# Fitting a minibinder to a RelE/ParE family toxin

The surface this binder covers is built from a pair of helices and the strands and loops beside them. It mixes aromatic and aliphatic side chains with lysine, arginine and smaller polar residues. It belongs to a type II toxin-antitoxin system toxin of the RelE/ParE family from Bacteroidota, and the sequence used here may be a single domain of that protein.

Target: MSKKIVLSKRAARNLENLLEYLETKWSKRIKDNFIKKLDRTLNIIKDRPESSTKSEIIKGLYRNVITKQTTVYYKFDSEKLYIVTIFDTRQNLSILKKEAEL

Starting binder, 73 residues: QNYLMQLEMLIALPLVAEEVKDSDDPRHKELYKVIMIAFKLAEIQSKLKSPKERQIYAEMIEKFVKKAQKLYN

This is the structural model for those sequences.
Amino acid sequence: MSKKIVLSKRAARNLENLLEYLETKWSKRIKDNFIKKLDRTLNIIKDRPESSTKSEIIKGLYRNVITKQTTVYYKFDSEKLYIVTIFDTRQNLSILKKEAEL
Amino acid sequence: QNYLMQLEMLIALPLVAEEVKDSDDPRHKELYKVIMIAFKLAEIQSKLKSPKERQIYAEMIEKFVKKAQKLYN
């Protein structure tokens, strides 16, 4: 039932940079709170990966909300959950379209 | 450039506001007020069409973000 989570190299790098920024500029507690919300979202996705909103812009891509304004984009198969990107900006959206080759 | 401000407004400030909103600590109450002002300024800015006016609000928002960081630390 539980799928294995795989982060793309870009998603992993972006997440590492985001966590470092939160801890450095604010605190370990703020970083940990974001991780807690991310973990909650990932557990929901692992349980019912098809229940999230499909992206209308990028075919085959799903999205779910980590915070009110923060989104995770992912794909999945029978064994794995592939995290494509975590924080969506206009710059990241352009990169996402190119990387997804959809 | 706008990436860092978006990170502050969309991720960091909301998390900090959630952390301190129910605190009785006077510094936390001031921090909460400063964060709410930054959000209000961003709301106003989003409705402005003039690049000059938008830049004035961007500078005000940055000052309040820095004040929030100082109050938090």

The binder lays its first helix across the target, from Phe87 and Tyr21 past Trp26 to Arg29 and Lys37. Its third helix reaches Trp26 and Ser27. Each new design adds mutations, chosen by a script, to the best design so far and is compared with it. All structures and binding effects described here come from computation, and none from measurement.

## The helical face around target Trp26

A68V makes a much poorer predicted binder than the starting design. Binder Ala68, in the third helix, only grazes the target's Trp26, and with valine there the model finds no convincing way to dock the binder. A branched side chain may need more room than this spot offers.

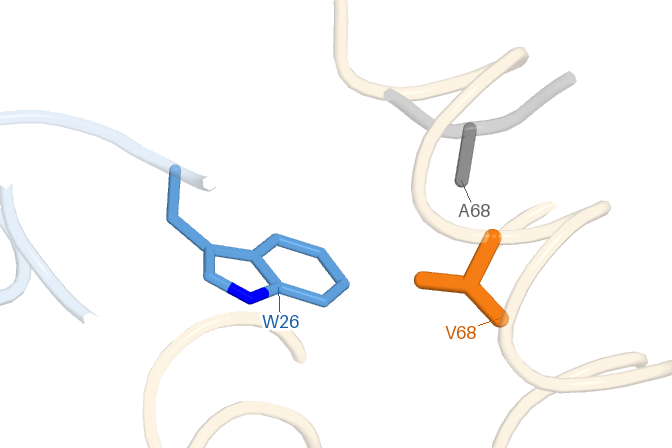
Binder mutation A68V near target Trp26, with the old side chain in gray, the new one in orange and target residues in blue. In every panel, a dashed line is a polar contact in that particular model; the discussion ignores those that don't recur across predictions.

L15K is predicted to weaken binding sharply. Binder Leu15 rests against target Ile30, Phe34 and Lys37, while the lysine variant has no reliable placement. It is plausibly costly to put a positive charge on a greasy patch, next to a lysine of the target's own.

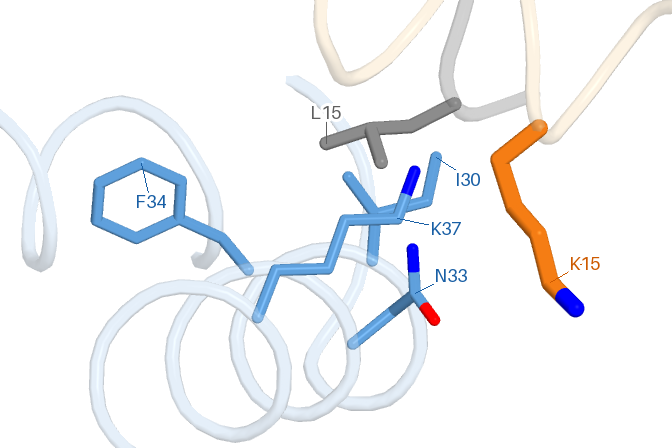
L15K with target Ile30, Asn33, Phe34 and Lys37.

With E19Q, the design ranks lower. Binder Glu19 lies against target Arg29 and forms a salt bridge with it, and the mutant's binding mode is uncertain. Glutamine keeps nearly the same shape without the charge, which suggests that the charge matters here.

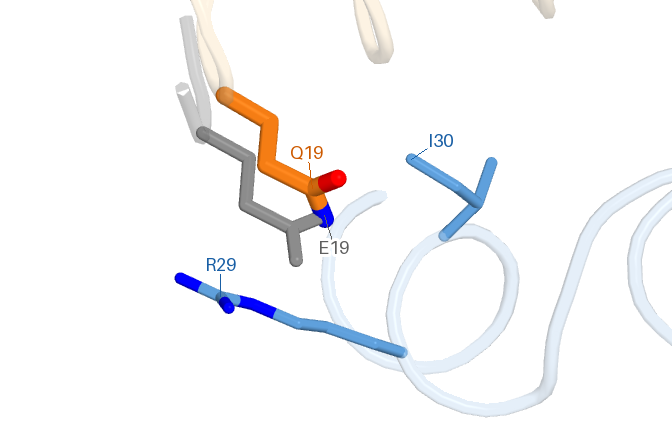
E19Q beside target Arg29 and Ile30.

The pair A12R/A68E ranks far lower. Both binder alanines sit by target Trp26, Ala12 closely and Ala68 only marginally, and their long, charged replacements leave no dependable model of the complex. Crowding is a likely cause, but this design cannot apportion it between the positions.

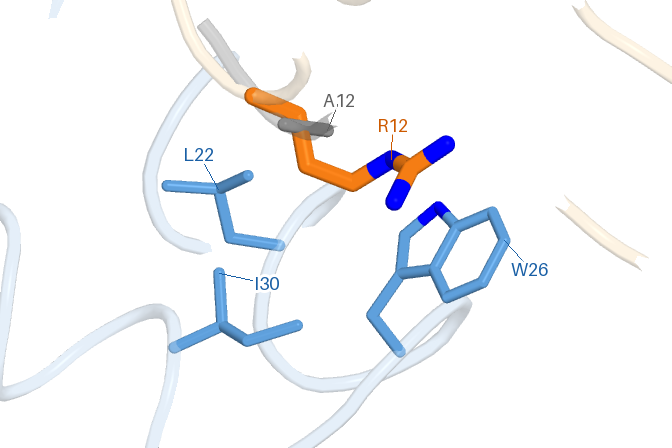
A12R among target Leu22, Trp26 and Ile30.

On its own, A12Q also yields a far poorer predicted binder. The contact between binder Ala12 and target Trp26 gives way to a complex that cannot be placed with confidence. Glutamine is neutral, so no added charge is needed to upset this site, and a snug fit for the methyl group seems the simpler explanation.

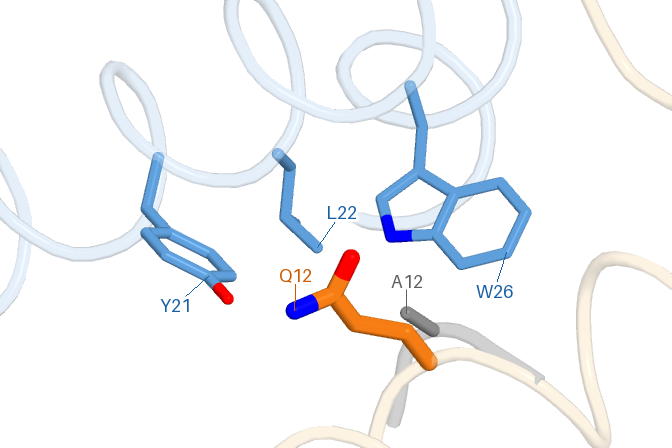
A12Q, overlaid on the earlier design's pose, with target Tyr21, Leu22 and Trp26.

V16I is predicted to weaken binding. Binder Val16 touches target Trp26 and Ile30, and although isoleucine is just one carbon larger, the docking becomes uncertain. Both residues are hydrophobic and branched, so space is probably the constraint.

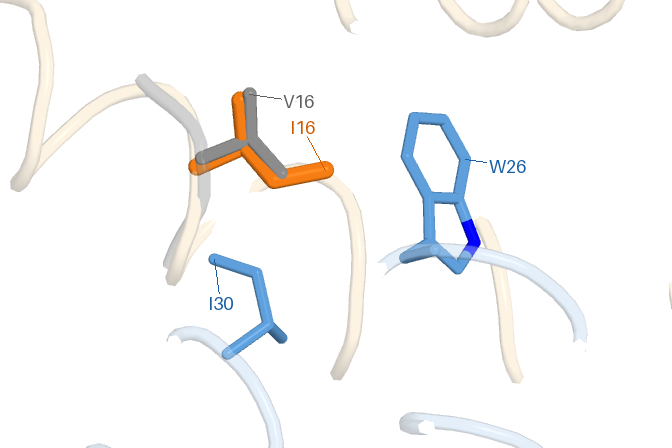
V16I next to target Trp26 and Ile30.

## Along the first helix, from target Tyr21 to Lys37

E8V/L13M ranks below the starting design. Binder Glu8 both contacts and hydrogen-bonds to target Tyr21 and Trp26, whereas valine keeps only a nonpolar contact with Tyr21. Met13 meets Trp26 as Leu13 does, and binder Leu10 loses touch with target Phe87. The missing hydrogen bonds could explain the decline, though neither mutation is tested alone.

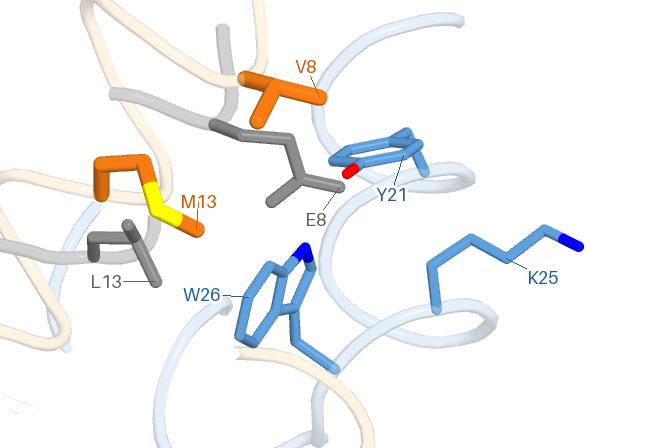
E8V/L13M with target Tyr21, Lys25 and Trp26.

L7Q gives a better predicted binder and becomes the best design so far. Binder Leu7 sits against target Leu18 and Tyr21, but Gln7 merely brushes target Asp88, and the whole binder shifts. Target Tyr21 loses its contact with binder Leu4 and its hydrogen bond to Glu8, gaining a contact with Met9 and a hydrogen bond to the binder's Gln69. Binder Tyr3 also leaves target Phe87.

Glutamine makes so little contact here that its own interactions do not explain the gain. The benefit may lie in how the binder settles once the leucine is gone.

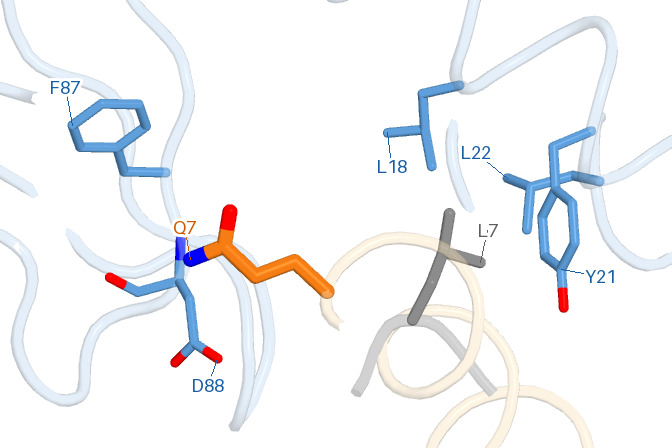
L7Q amid target Leu18, Tyr21, Leu22, Phe87 and Asp88.

Added to the L7Q design, L13M/V16R is predicted to weaken binding greatly. Binder Leu13 and Val16 both lean on target Trp26, with Val16 also reaching Ile30, and the double mutant has no trustworthy docked structure. Since even isoleucine fares poorly at position 16, the bulky, charged arginine is the likelier cause, although Met13 may contribute.

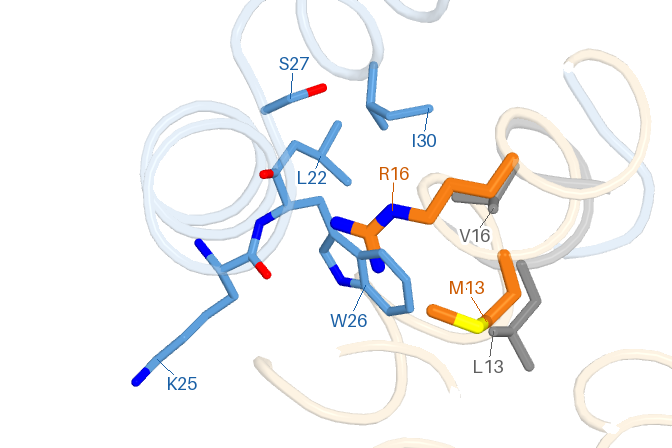
L13M/V16R, superimposed on the earlier design's pose, with target Leu22, Lys25, Trp26, Ser27 and Ile30.

L15H ranks about level with the best design so far and is not kept. Histidine preserves the leucine's contacts with target Ile30, Asn33, Phe34 and Lys37 and adds a hydrogen bond to Asn33. Binder Glu18 also bonds to Asn33, and Pro14 reaches target Thr67, all without a net gain. Set beside the lysine result, this suggests that position 15 accepts a polar, mostly neutral ring more readily than a full positive charge.

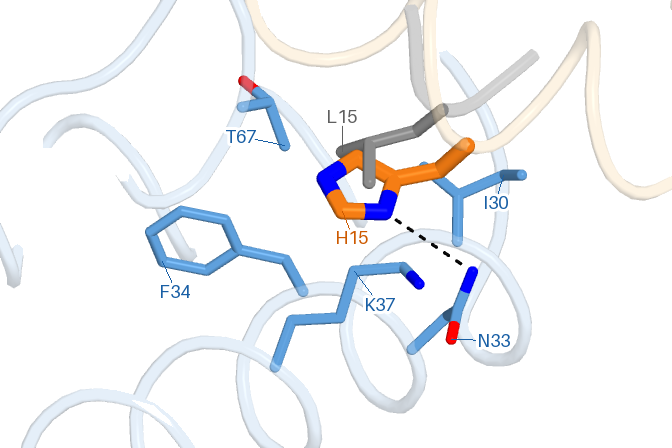
L15H with target Ile30, Asn33, Phe34, Lys37 and Thr67.

A12G/A68H is a much poorer predicted binder. Both binder alanines contact target Trp26 in the best design so far, but Gly12 only skims target Leu22, and His68 makes no lasting contact with the target. The binder's Gln69 trades its hydrogen bond to target Tyr21 for one to the backbone of Lys25. Glycine removes a methyl group and tends to loosen helices, while histidine adds bulk, so either could be responsible.

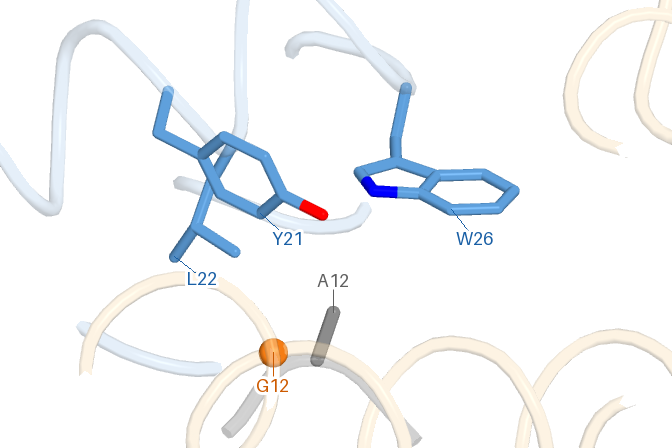
A12G near target Tyr21, Leu22 and Trp26.

## The strands and loops near target Thr70 and Phe87

I11T/R54K is predicted to strengthen binding, and both mutations join L7Q in the best design so far. Binder Thr11 keeps the isoleucine's contacts with target Leu18 and Phe34 and adds a hydrogen bond to Thr70. In the third helix, Arg54 has no persistent target contact, and Lys54 only just reaches target Gln91. The start of the first helix also engages: binder Tyr3 bonds to the backbone of target Asp88, and Leu4 and Gln7 meet Phe87.

Threonine offers both a methyl group and a hydroxyl, which seems apt where a hydrophobic patch borders a polar residue. Its share of the gain cannot be separated from that of Lys54, however.

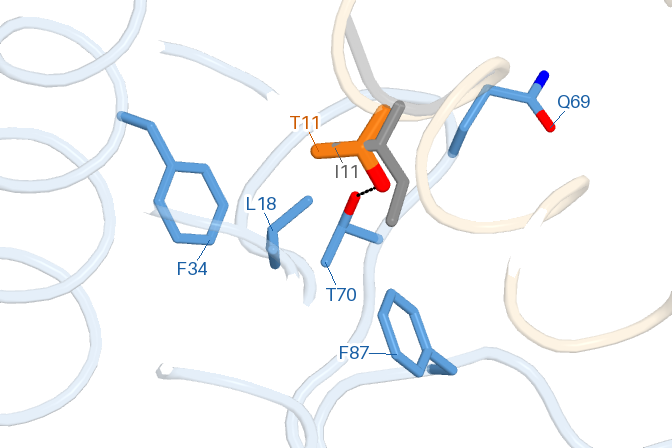
I11T with target Leu18, Phe34, Gln69, Thr70 and Phe87.

F39R leaves predicted binding essentially unchanged and is set aside. Binder Phe39, in the second helix, rests on the target's Gln69, whereas arginine brings a positive charge near target Lys68. Binder Thr11 swaps its hydrogen bond to Thr70 for a plain contact, and Leu15 reaches target Leu22. Meanwhile, Leu13 lets go of target Trp26, and Pro14 of target Gln69. These changes may offset each other, or the flexible arginine may be exposed enough to tolerate its neighbor.

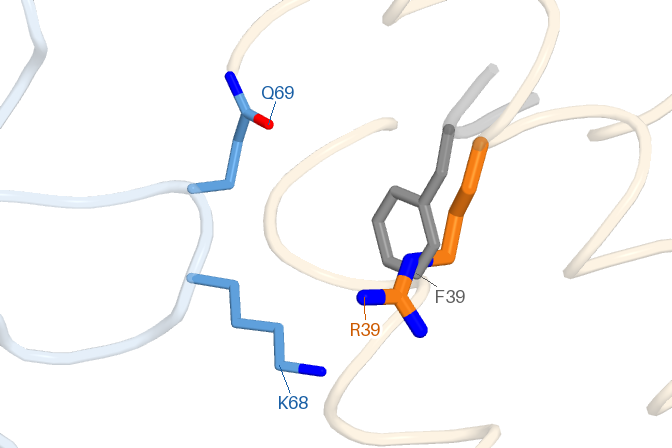
F39R beside target Lys68 and Gln69.

With P14R, the design ranks far lower. Binder Pro14 nestles against target Lys68 and Gln69, while arginine keeps only the Lys68 contact and puts like charges close together. Binder Phe39 comes away from target Gln69 and Glu19 stops lying against Arg29, although Tyr72 gains a contact with Ile30. Repulsion is a plausible cause, and may be harder to escape here, in the middle of the interface helix, than at position 39.

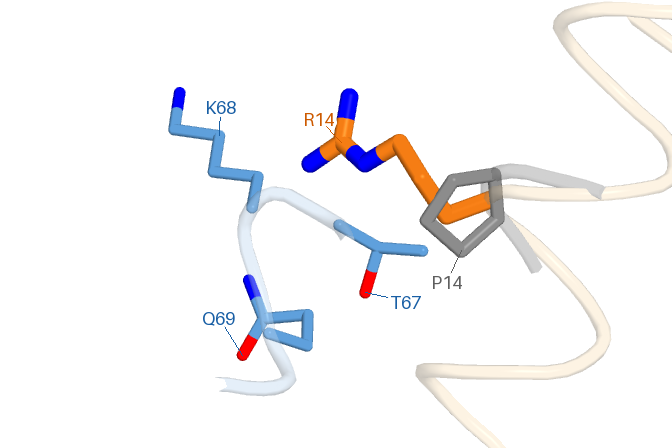
P14R facing target Thr67, Lys68 and Gln69.

## The first helix and the target residues flanking it

L4F/E8D produces a poorer predicted binder. Binder Leu4 contacts target Phe87, but phenylalanine meets Asn14 instead, while Asp8 stays against target Leu18 and Tyr21 as Glu8 does. Binder Tyr3 loses its bond to the Asp88 backbone and Leu10 leaves target Gln69, though Gln7 now contacts Asp88 and Tyr72 reaches Ile30. The larger ring may unseat this end of the helix, but aspartate, which suits helices less than glutamate does, could also be involved.

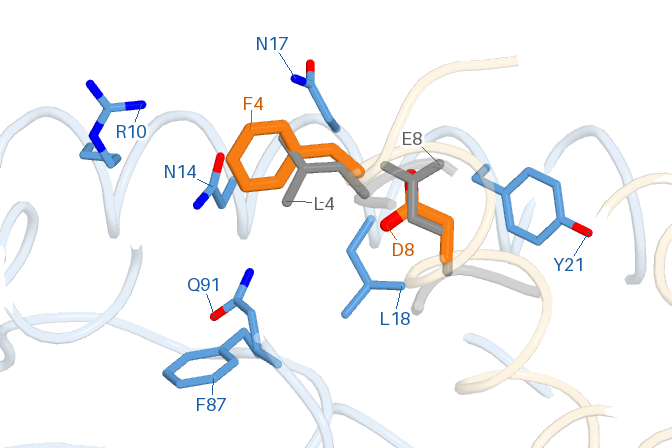
L4F/E8D with target Arg10, Asn14, Asn17, Leu18, Tyr21, Phe87 and Gln91.

A12E is predicted to weaken binding severely. Binder Ala12 still sits against target Trp26 in the best design so far, and glutamate leaves the complex without a credible arrangement. Positive, neutral and negative side chains have now all ranked far lower here, which points to size as the shared problem.

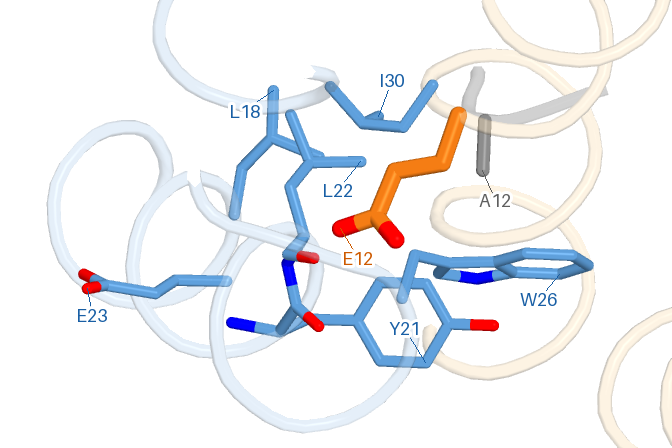
A12E, laid over the earlier design's pose, with target Leu18, Tyr21, Leu22, Glu23, Trp26 and Ile30.

P14E ranks higher and is carried forward. Binder Glu14 keeps the proline's contacts with target Lys68 and Gln69, hydrogen-bonds to their backbone, and both touches and bonds to Thr67. Binder Gln7 gains a bond to the Asp88 backbone, and Leu15 reaches target Leu22. Thr11 now contacts Thr70 without a hydrogen bond, Met9 leaves target Tyr21, and Glu19 no longer lies along Arg29, though their salt bridge remains.

A carboxylate can accept hydrogen bonds from backbone NH groups and should be comfortable near a lysine. Removing proline may also help the helix, but arginine removes it too and ranks far lower, so the gain probably depends on glutamate's own chemistry.

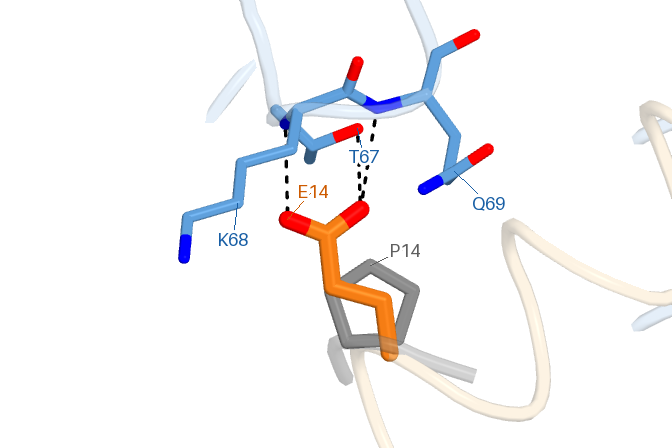
P14E with target Thr67, Lys68 and Gln69.

L10V is a poorer predicted binder than the design carrying Glu14. Leucine and valine at binder position 10 both touch the target's Gln69, so the contacts do not account for the difference. Valine's shorter reach and weaker preference for helices are possible reasons.

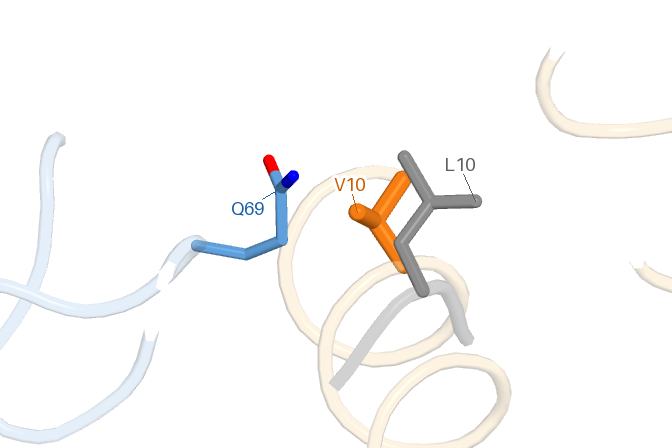
L10V beside target Gln69.

## The interface as a whole

The best design overall carries L7Q/I11T/P14E/R54K. It is a far better predicted binder than the starting design, and its interface is modelled with confidence.

Final binder: QNYLMQQEMLTALELVAEEVKDSDDPRHKELYKVIMIAFKLAEIQSKLKSPKEKQIYAEMIEKFVKKAQKLYN

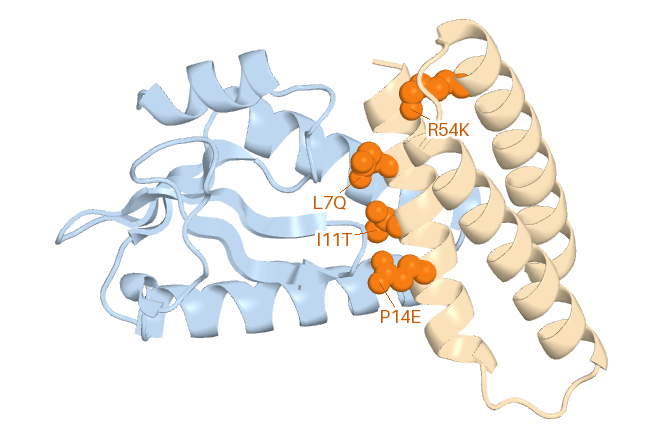
The final complex, with the target in pale blue, the binder in pale orange and side chains that differ from the start as orange spheres.

Around target Trp26, the predictions favor a close fit from compact side chains: alanine at binder positions 12 and 68, and valine at 16. Binder Leu13, Gln69 and Tyr72 complete that cluster, with Tyr72 hydrogen-bonding to target Ser27 and Arg29. Position 15 covers target Leu22, Ile30 and Phe34, where leucine serves and histidine ranks about equally in the design where it is tried.

Elsewhere, the predictions favor well-placed polar groups. Binder Glu14 bonds to target Thr67 and the adjoining loop backbone, while Glu18 and Glu19 pair with Lys37 and Arg29. Gln7 is preferred to leucine and ends up against target Phe87 and the Asp88 backbone, near binder Leu4 on Phe87 and Tyr3 on Asn92. Glu8 lies against target Tyr21, and leucine outranks valine at position 10. Thr11 fits among target Leu18, Phe34 and Thr70, though its benefit is seen only together with Lys54.

The changes to avoid, according to these predictions, are added bulk at binder positions 12, 16 and 68, a positive charge at 14 or 15, and loss of the negative charge at 19.